A designed minibinder against the gamma subunit of sarcosine oxidase

The surface at issue is a shallow, mixed patch where the edges of several target strands meet the loops around them. It offers backbone groups for strand-like pairing, a few nonpolar spots suited to packing, and one exposed acidic side chain. The target is sarcosine oxidase subunit gamma from an alphaproteobacterium, and the sequence used may be one domain of it. The binder is a 64-residue minibinder that presents strands, loops and a helix.

Target sequence: MLNRIGFEPVARSLISAKTPVRGAANLDQVDQFGAINLRLPNAILPAKVTKEYGLLLPARPNTFTQQGDVTVLWLGPDEWMIHAPLKRTHDLKQEMETELAGRHAAVTDVSDNSVAMELGGKSARRILEKGCPLDLHPRAFGPGQCAQSHFLQAVILLAQTESDRFLLRVRRSMSEYLWDALADAIMKEGH
Starting binder sequence: MKVKIYVFDYEDYILFSVRDIDTDKPLTRSQAPAKSTREEILEYAKARLKAGGYEYDEIVFDEN

Computed backbone of the complex, before any changes:
Amino acid sequence: MLNRIGFEPVARSLISAKTPVRGAANLDQVDQFGAINLRLPNAILPAKVTKEYGLLLPARPNTFTQQGDVTVLWLGPDEWMIHAPLKRTHDLKQEMETELAGRHAAVTDVSDNSVAMELGGKSARRILEKGCPLDLHPRAFGPGQCAQSHFLQAVILLAQTESDRFLLRVRRSMSEYLWDALADAIMKEGH
Amino acid sequence: MKVKIYVFDYEDYILFSVRDIDTDKPLTRSQAPAKSTREEILEYAKARLKAGGYEYDEIVFDEN
């Protein structure tokens, strides 16, 4: 059953059986994906959390920051999503809870309910346009920007990480739907 | 390590990211005030790299 002490199947990916898609765009799973939701009314993190864990809250709406393997994405005036390797989420959550104790804040590990995918390539933007209502023209959506939206029926958190590369976070229950929808769009677009 | 700064100018703010030239690995990404000069962005990038504990021998801007 469990073969390693301290390692759990904390997040059972519904797309673990899917293989990378290659074609007009590339679709890959993000292995060992961790996610923490942060609600923090005054939008100020304690210096220890910032210095030791590299968490920098983006001040601008619909943007994200990154420090090493930790990404902080704006969801709202008092709400952020933190993406990190799954192995780091437990410690990040506990440290934030400790440093935020006694404040009106909420730190929720949502890794079990999250699946992340990367969509890349010259046609990645065009693939997204087939099912995402955002204005994805480069003037309107570019590297370092993020938004909550959907692809067809799947609600997503979309972040553009490079000129032709996007990260999509989706709830576990919709992950297989989203994967299949994106794969179909890639296949119909060709090479 | 040699690093490169990529700058994206979005009317009301500037986004910058810094990558390792040899591995193309992203090291940091943040924002700067609108109309920041190259010199100011360089200083912001250096501060973010220092905060992340990154040591570098050379830092340059992407030409594109």

On the target, the strand portions of the patch are F64 to Q67, G144 to Q145, and T161 to E162. The loops include G54 to L56, P58 to R60, and P138 to P143. Everything here, structures and binding outcomes alike, is computed from predicted interfaces; nothing has been measured. The starting binder has no placement on the target that the modelling can trust, so its own contacts cannot be described at the outset. Each step below is compared with the parent sequence, meaning the best design so far.

The first step makes two substitutions in the binder, T28H on the third strand and R48T on the first helix. T28 is small and polar, while R48 is long and positively charged; what either touches is unknown, because the parent sequence has no reliable pose. By the computed estimate, T28H with R48T appears to compromise binding, and the parent sequence stays as it was. The variant has no dependable pose either, so contacts cannot explain the loss. One possible factor is that threonine gives up the charge and reach of arginine, but the two changes are not separated.

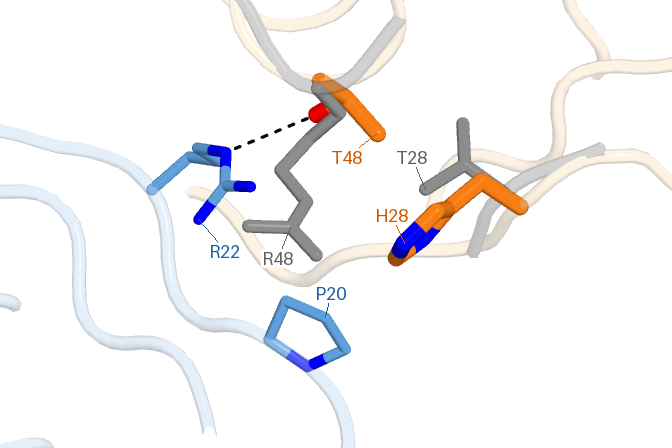
Close-up of T28H and R48T, with the old side chains gray, the new ones orange and target residues P20 and R22 blue; the old binder is laid onto the new pose. Only one of the repeated predictions is pictured each time, with dashes for its possible hydrogen bonds; the description keeps to bonds found in a majority of the models.

The second step pairs Q31F, on the third strand, with A51N, on the first helix. The first replaces a polar side chain with an aromatic ring, and the second puts a polar amide where there was a small methyl group. The old contacts are again unknown. If the binder acquires Q31F and A51N, the complex is predicted to be less stable, so neither is carried forward. No reliable pose emerges, and the cause stays open. Phenylalanine cannot hydrogen bond through its side chain as glutamine can, which may matter on a surface this polar.

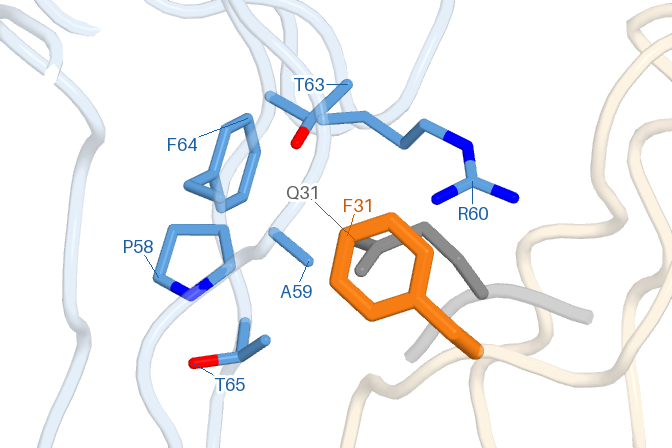
Close-up of Q31F, with target residues P58, A59, R60, T63, F64 and T65.

The third step is a single substitution, F8M, on the first strand. It exchanges a rigid aromatic ring for a flexible, unbranched side chain that is also nonpolar. What F8 touches in the parent sequence cannot be said. Against the target, the F8M variant is predicted to perform better than the parent sequence, and it becomes the new parent. The complex now has a pose that can be trusted, in which M8 packs against P143 of the target. A nonpolar side chain plausibly suits proline, but phenylalanine is nonpolar too, so this contact does not explain why methionine comes out ahead.

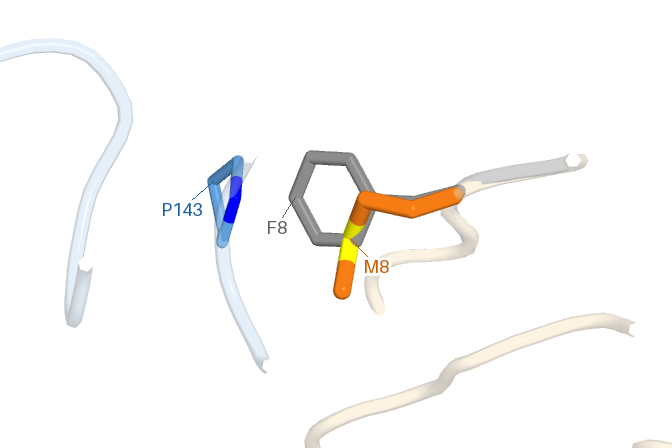
Close-up of F8M beside target residue P143.

With a usable pose, the old contacts can now be read. The fourth step combines R19Q on the second strand with S30Q on the third. R19 forms a salt bridge with E162 of the target, and S30 makes only faint contact with L56 and T65. Binding is estimated for the R19Q and S30Q variant, and the result is a large predicted loss relative to the parent sequence, which is kept. The variant has no reliable pose, so its new contacts are unknown. Glutamine is neutral and cannot replace the salt bridge, a likely contributor, though the longer side chain at position 30 may share the blame.

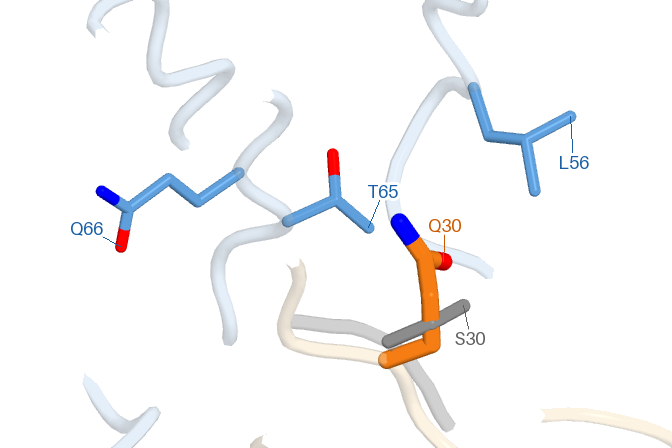
Close-up of S30Q near target residues L56, T65 and Q66, with the variant laid onto the earlier design's pose.

Next come Y10H, in a loop, and R29Y, on the third strand. Y10 packs on Q145 of the target. R29 does more: it packs on F64, Q66 and G144, pairs backbone to backbone with Q66, and hydrogen bonds through its side chain to the backbone of T161. By the computed estimate, Y10H with R29Y appears to compromise binding severely, and the parent sequence remains. No trustworthy pose survives to show what the new residues do. Tyrosine lacks arginine's charge and several hydrogen-bonding groups, which may be part of the reason, but the histidine arrives at the same time.

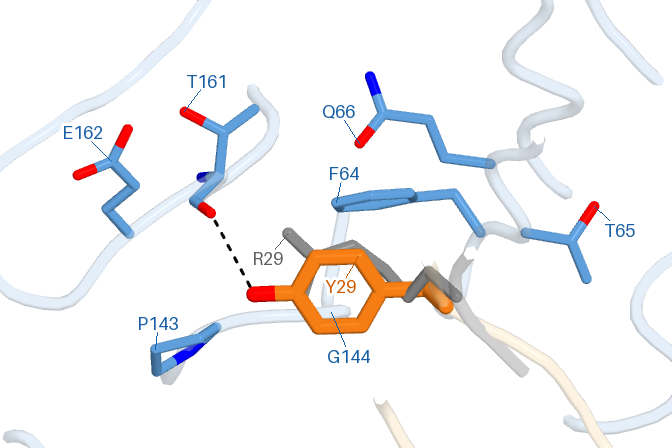
Close-up of R29Y, with target residues F64, T65, Q66, P143, G144, T161 and E162.

The sixth step takes two neighbors on the second strand, L15A and R19L. L15 packs on T63 and G144 of the target, while R19 holds its salt bridge with E162. Should the binder acquire both, the complex is expected to be much less stable, and the parent sequence is unchanged. The pose is again lost. Alanine offers less nonpolar surface than leucine, and leucine cannot pair with an acid as arginine does; either change could hurt, and the step does not say which matters more.

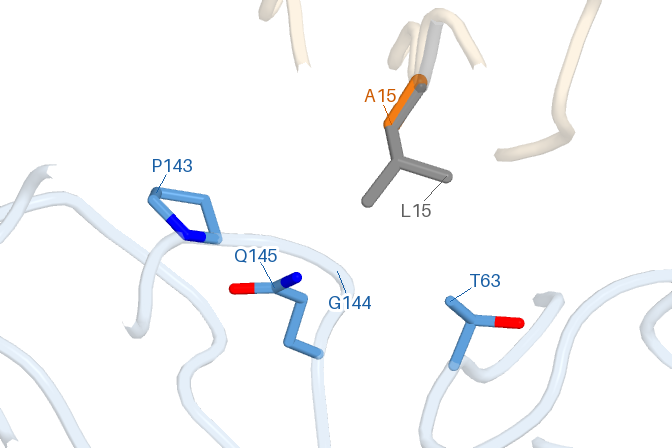
Close-up of L15A near target residues T63, P143, G144 and Q145, with the variant laid onto the earlier design's pose.

The seventh step returns to the same two positions as the fifth, this time with Y10A alongside R29Y. The old contacts are as before: Y10 on Q145, and R29 on F64, Q66 and G144, with its hydrogen bonds to Q66 and T161. Against the target, the Y10A and R29Y variant is predicted to perform far worse than the parent sequence, which is kept. There is no reliable pose to inspect. R29Y is common to both attempts, so it is a reasonable suspect, but position 10 also loses its tyrosine each time and R29Y is never tested alone.

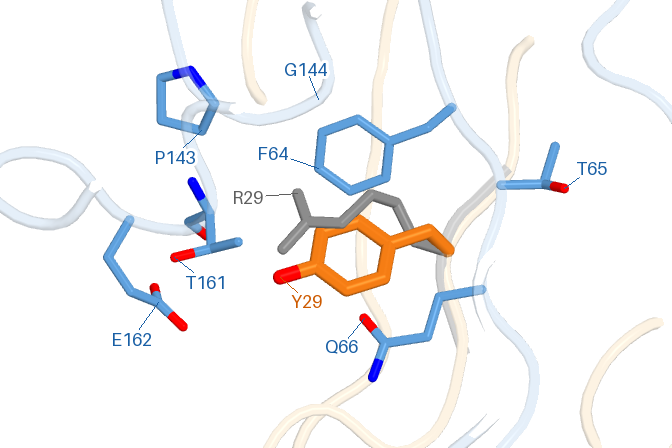
Close-up of R29Y, with target residues F64, T65, Q66, P143, G144, T161 and E162; the variant is laid onto the earlier design's pose.

The eighth step joins S30T on the third strand to A51G on the first helix. Both old residues sit at the margin of the interface: S30 lightly meets L56 and T65, and the binder's A51 lightly meets K51, G54 and Q67 of the target. Binding is estimated for the S30T and A51G variant, and the result is a predicted loss relative to the parent sequence, which carries on unchanged. The pose is no longer trustworthy. Such faint contacts do not account for the result; glycine tends to loosen a helix, which is one possibility.

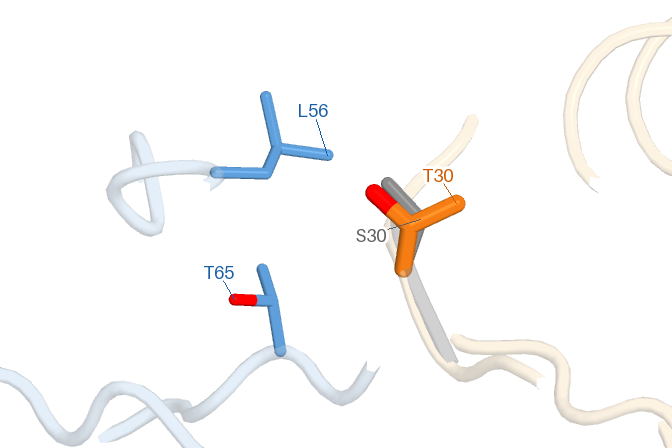
Close-up of S30T near target residues L56 and T65.

The ninth step brings together R19K on the second strand and P26V in the loop before the third. R19 has its salt bridge with E162, and P26 lightly touches Q66 and G68. By the computed estimate, R19K with P26V appears to boost binding by a large margin, and both substitutions are carried forward. K19 keeps the salt bridge with E162, and V26 packs more fully on Q66, while R29 gives up its packing on G144. Lysine preserves the positive charge, so that interaction is retained rather than gained. The firmer contact from valine may help, but the two changes are not tested apart.

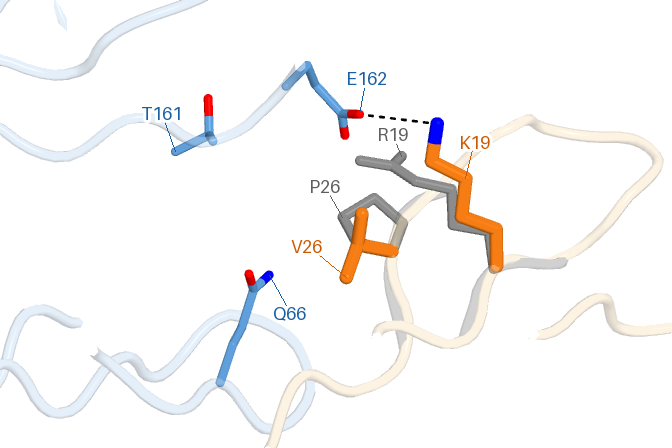
Close-up of R19K and P26V, with target residues Q66, T161 and E162.

The tenth step changes Y13F in a loop and G52F on the first helix. Y13 packs on R60 and T63 of the target and hydrogen bonds to Q145, while G52 just grazes Q67. If the binder acquires Y13F and G52F, the complex is predicted to be much less stable, and the parent sequence stands. No reliable pose remains. Phenylalanine lacks the hydroxyl that tyrosine uses for hydrogen bonding, and a large ring replacing G52 may crowd the surface; the two effects cannot be told apart.

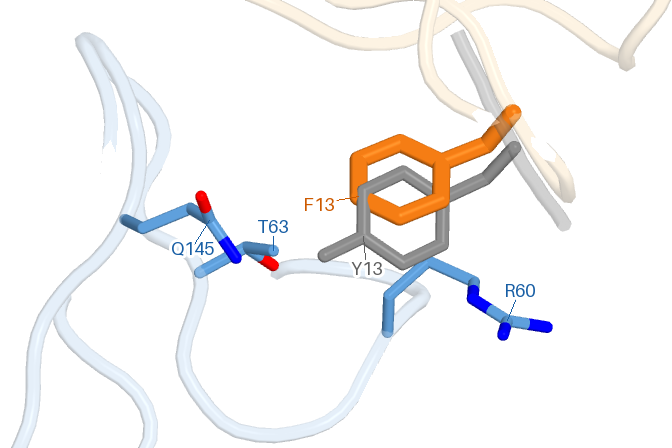
Close-up of Y13F, with target residues R60, T63 and Q145.

The eleventh step pairs Y13N with R29I. Y13 has the contacts just described. R29 now packs on F64, Q66 and T161, pairs with Q66 through the backbone, and also hydrogen bonds to Q66 and to the backbone of T161. Against the target, the Y13N and R29I variant is predicted to perform far worse than the parent sequence, which is retained. This time the pose can be read. N13 still packs on R60 but loses T63 and Q145. I29 keeps its packing and backbone pairing but loses the other hydrogen bonds. V26 shifts from Q66 to E162, and the binder's D24 comes close to E162, a pairing of like charges. The lost polar contacts are a likely cause, shared between the two positions.

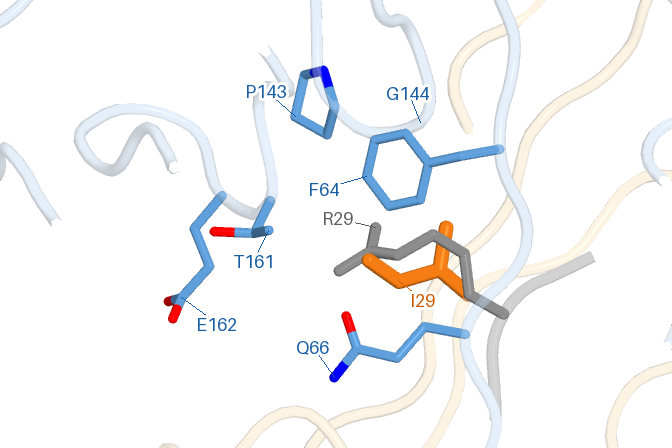
Close-up of R29I, with target residues F64, Q66, P143, G144, T161 and E162.

The twelfth step is K19E alone, on the second strand. K19 forms the salt bridge with E162. Binding is estimated for the K19E variant, and the result is a predicted loss relative to the parent sequence, so lysine stays. E19 keeps no steady contact with the target. Glutamate carries the same negative charge as E162, so the attraction is replaced by probable repulsion. Because nothing else changes, this loss belongs to position 19.

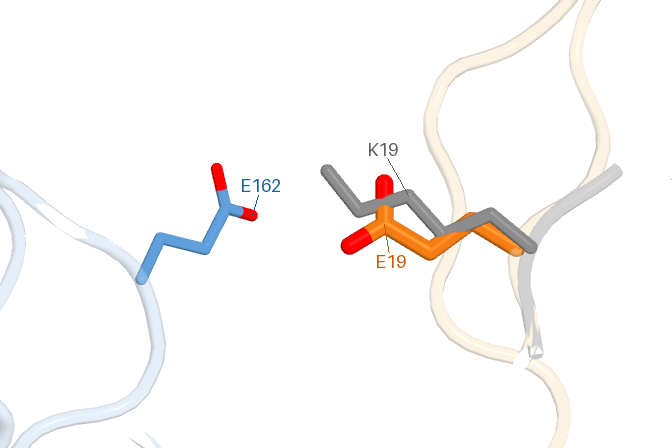
Close-up of K19E beside target residue E162.

The thirteenth step is S30G, also alone. S30, on the third strand, makes its faint contact with L56 and T65. By the computed estimate, S30G appears to compromise binding severely, and serine is kept. The pose is lost, and so slight a contact does not explain so large an effect. Glycine makes a strand more flexible, so the damage may lie in the binder's own shape rather than in a missing contact.

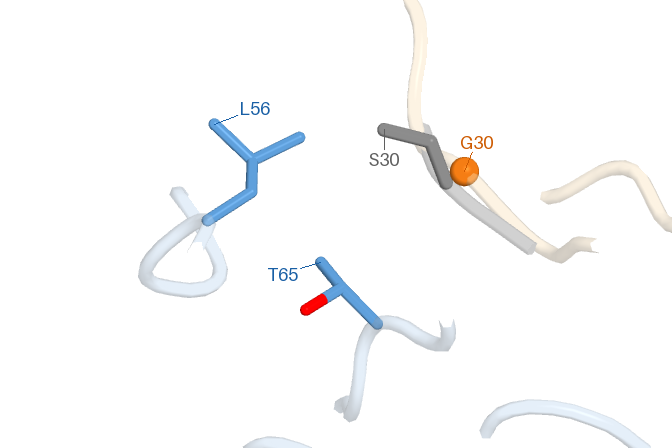
Close-up of S30G near target residues L56 and T65.

The fourteenth step is L27S, at the start of the third strand. L27 meets the target through its backbone, which hydrogen bonds to the backbone of G68. With L27S in place, the complex is predicted to be about as stable as before, and the parent sequence is kept. S27 makes the same backbone hydrogen bond, and Y10 gains one to the backbone of G142. The contact at position 27 does not depend on the side chain, which probably explains the tolerance.

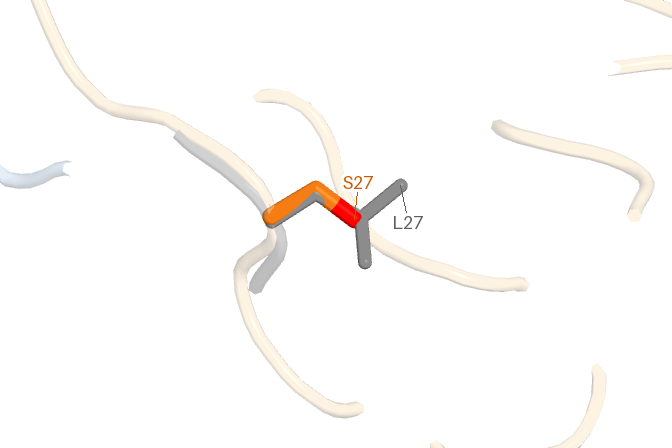
Close-up of L27S, where no target residue is close enough to be drawn.

The fifteenth step combines M8F on the first strand with Y10W in the nearby loop. M8 packs on P143 of the target, and Y10 packs on Q145. Against the target, the M8F and Y10W variant is predicted to perform better than the parent sequence, and both substitutions are carried forward. F8 packs on P143 just as M8 does. W10 keeps Q145 and adds R139, A140, F141 and G142. The larger aromatic surface of tryptophan is a plausible reason, though the return to phenylalanine comes with it and its own effect is not isolated.

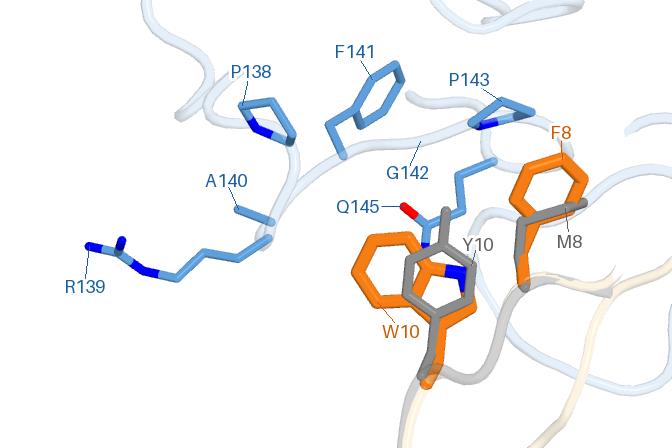
Close-up of M8F and Y10W, with target residues P138, R139, A140, F141, G142, P143 and Q145.

This last variant is the overall best, predicted to bind far better than the starting design and with a confident modelled interface. It differs from the start by Y10W, R19K and P26V, since position 8 is phenylalanine again.

Final binder sequence: MKVKIYVFDWEDYILFSVKDIDTDKVLTRSQAPAKSTREEILEYAKARLKAGGYEYDEIVFDEN

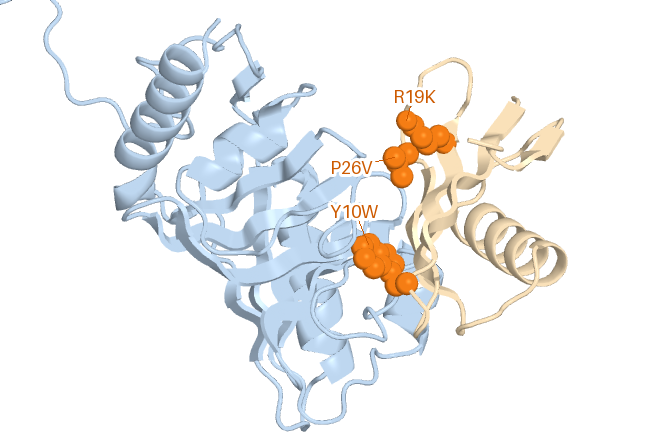
The whole final complex, with the target pale blue, the binder pale orange and the side chains that differ from the start shown as orange spheres.

For this target, the predictions favor a positive charge at position 19 to meet E162. Arginine and lysine both make that salt bridge, glutamate alone is predicted to weaken binding, and the glutamine and leucine variants also fare badly, though each comes with a second change. At position 10 they favor a broad aromatic side chain over the loop from R139 to G142, with the caution that tryptophan arrives together with M8F. Position 8 wants a nonpolar residue against P143; whether methionine or phenylalanine is better there remains unsettled.

The third strand calls for polar reach as well as backbone pairing. R29 packs on F64, Q66 and T161 and hydrogen bonds to the backbone of T161, and every variant that replaces it with tyrosine or isoleucine is predicted to be far worse, always alongside another change. Y13 is best kept for both its ring and its hydrogen bond to Q145, and L15 for its packing on T63 and G144, with the same reservation. V26 appears useful against Q66, but its share of the gain is unknown. T28, Q31 and R48 all make hydrogen bonds in the final model, which is a reason to leave them alone.

What to avoid, on these predictions, is a negative charge facing E162, and glycine at position 30, where serine matters more than its faint contacts suggest. Position 27 is more forgiving, because its backbone does the work.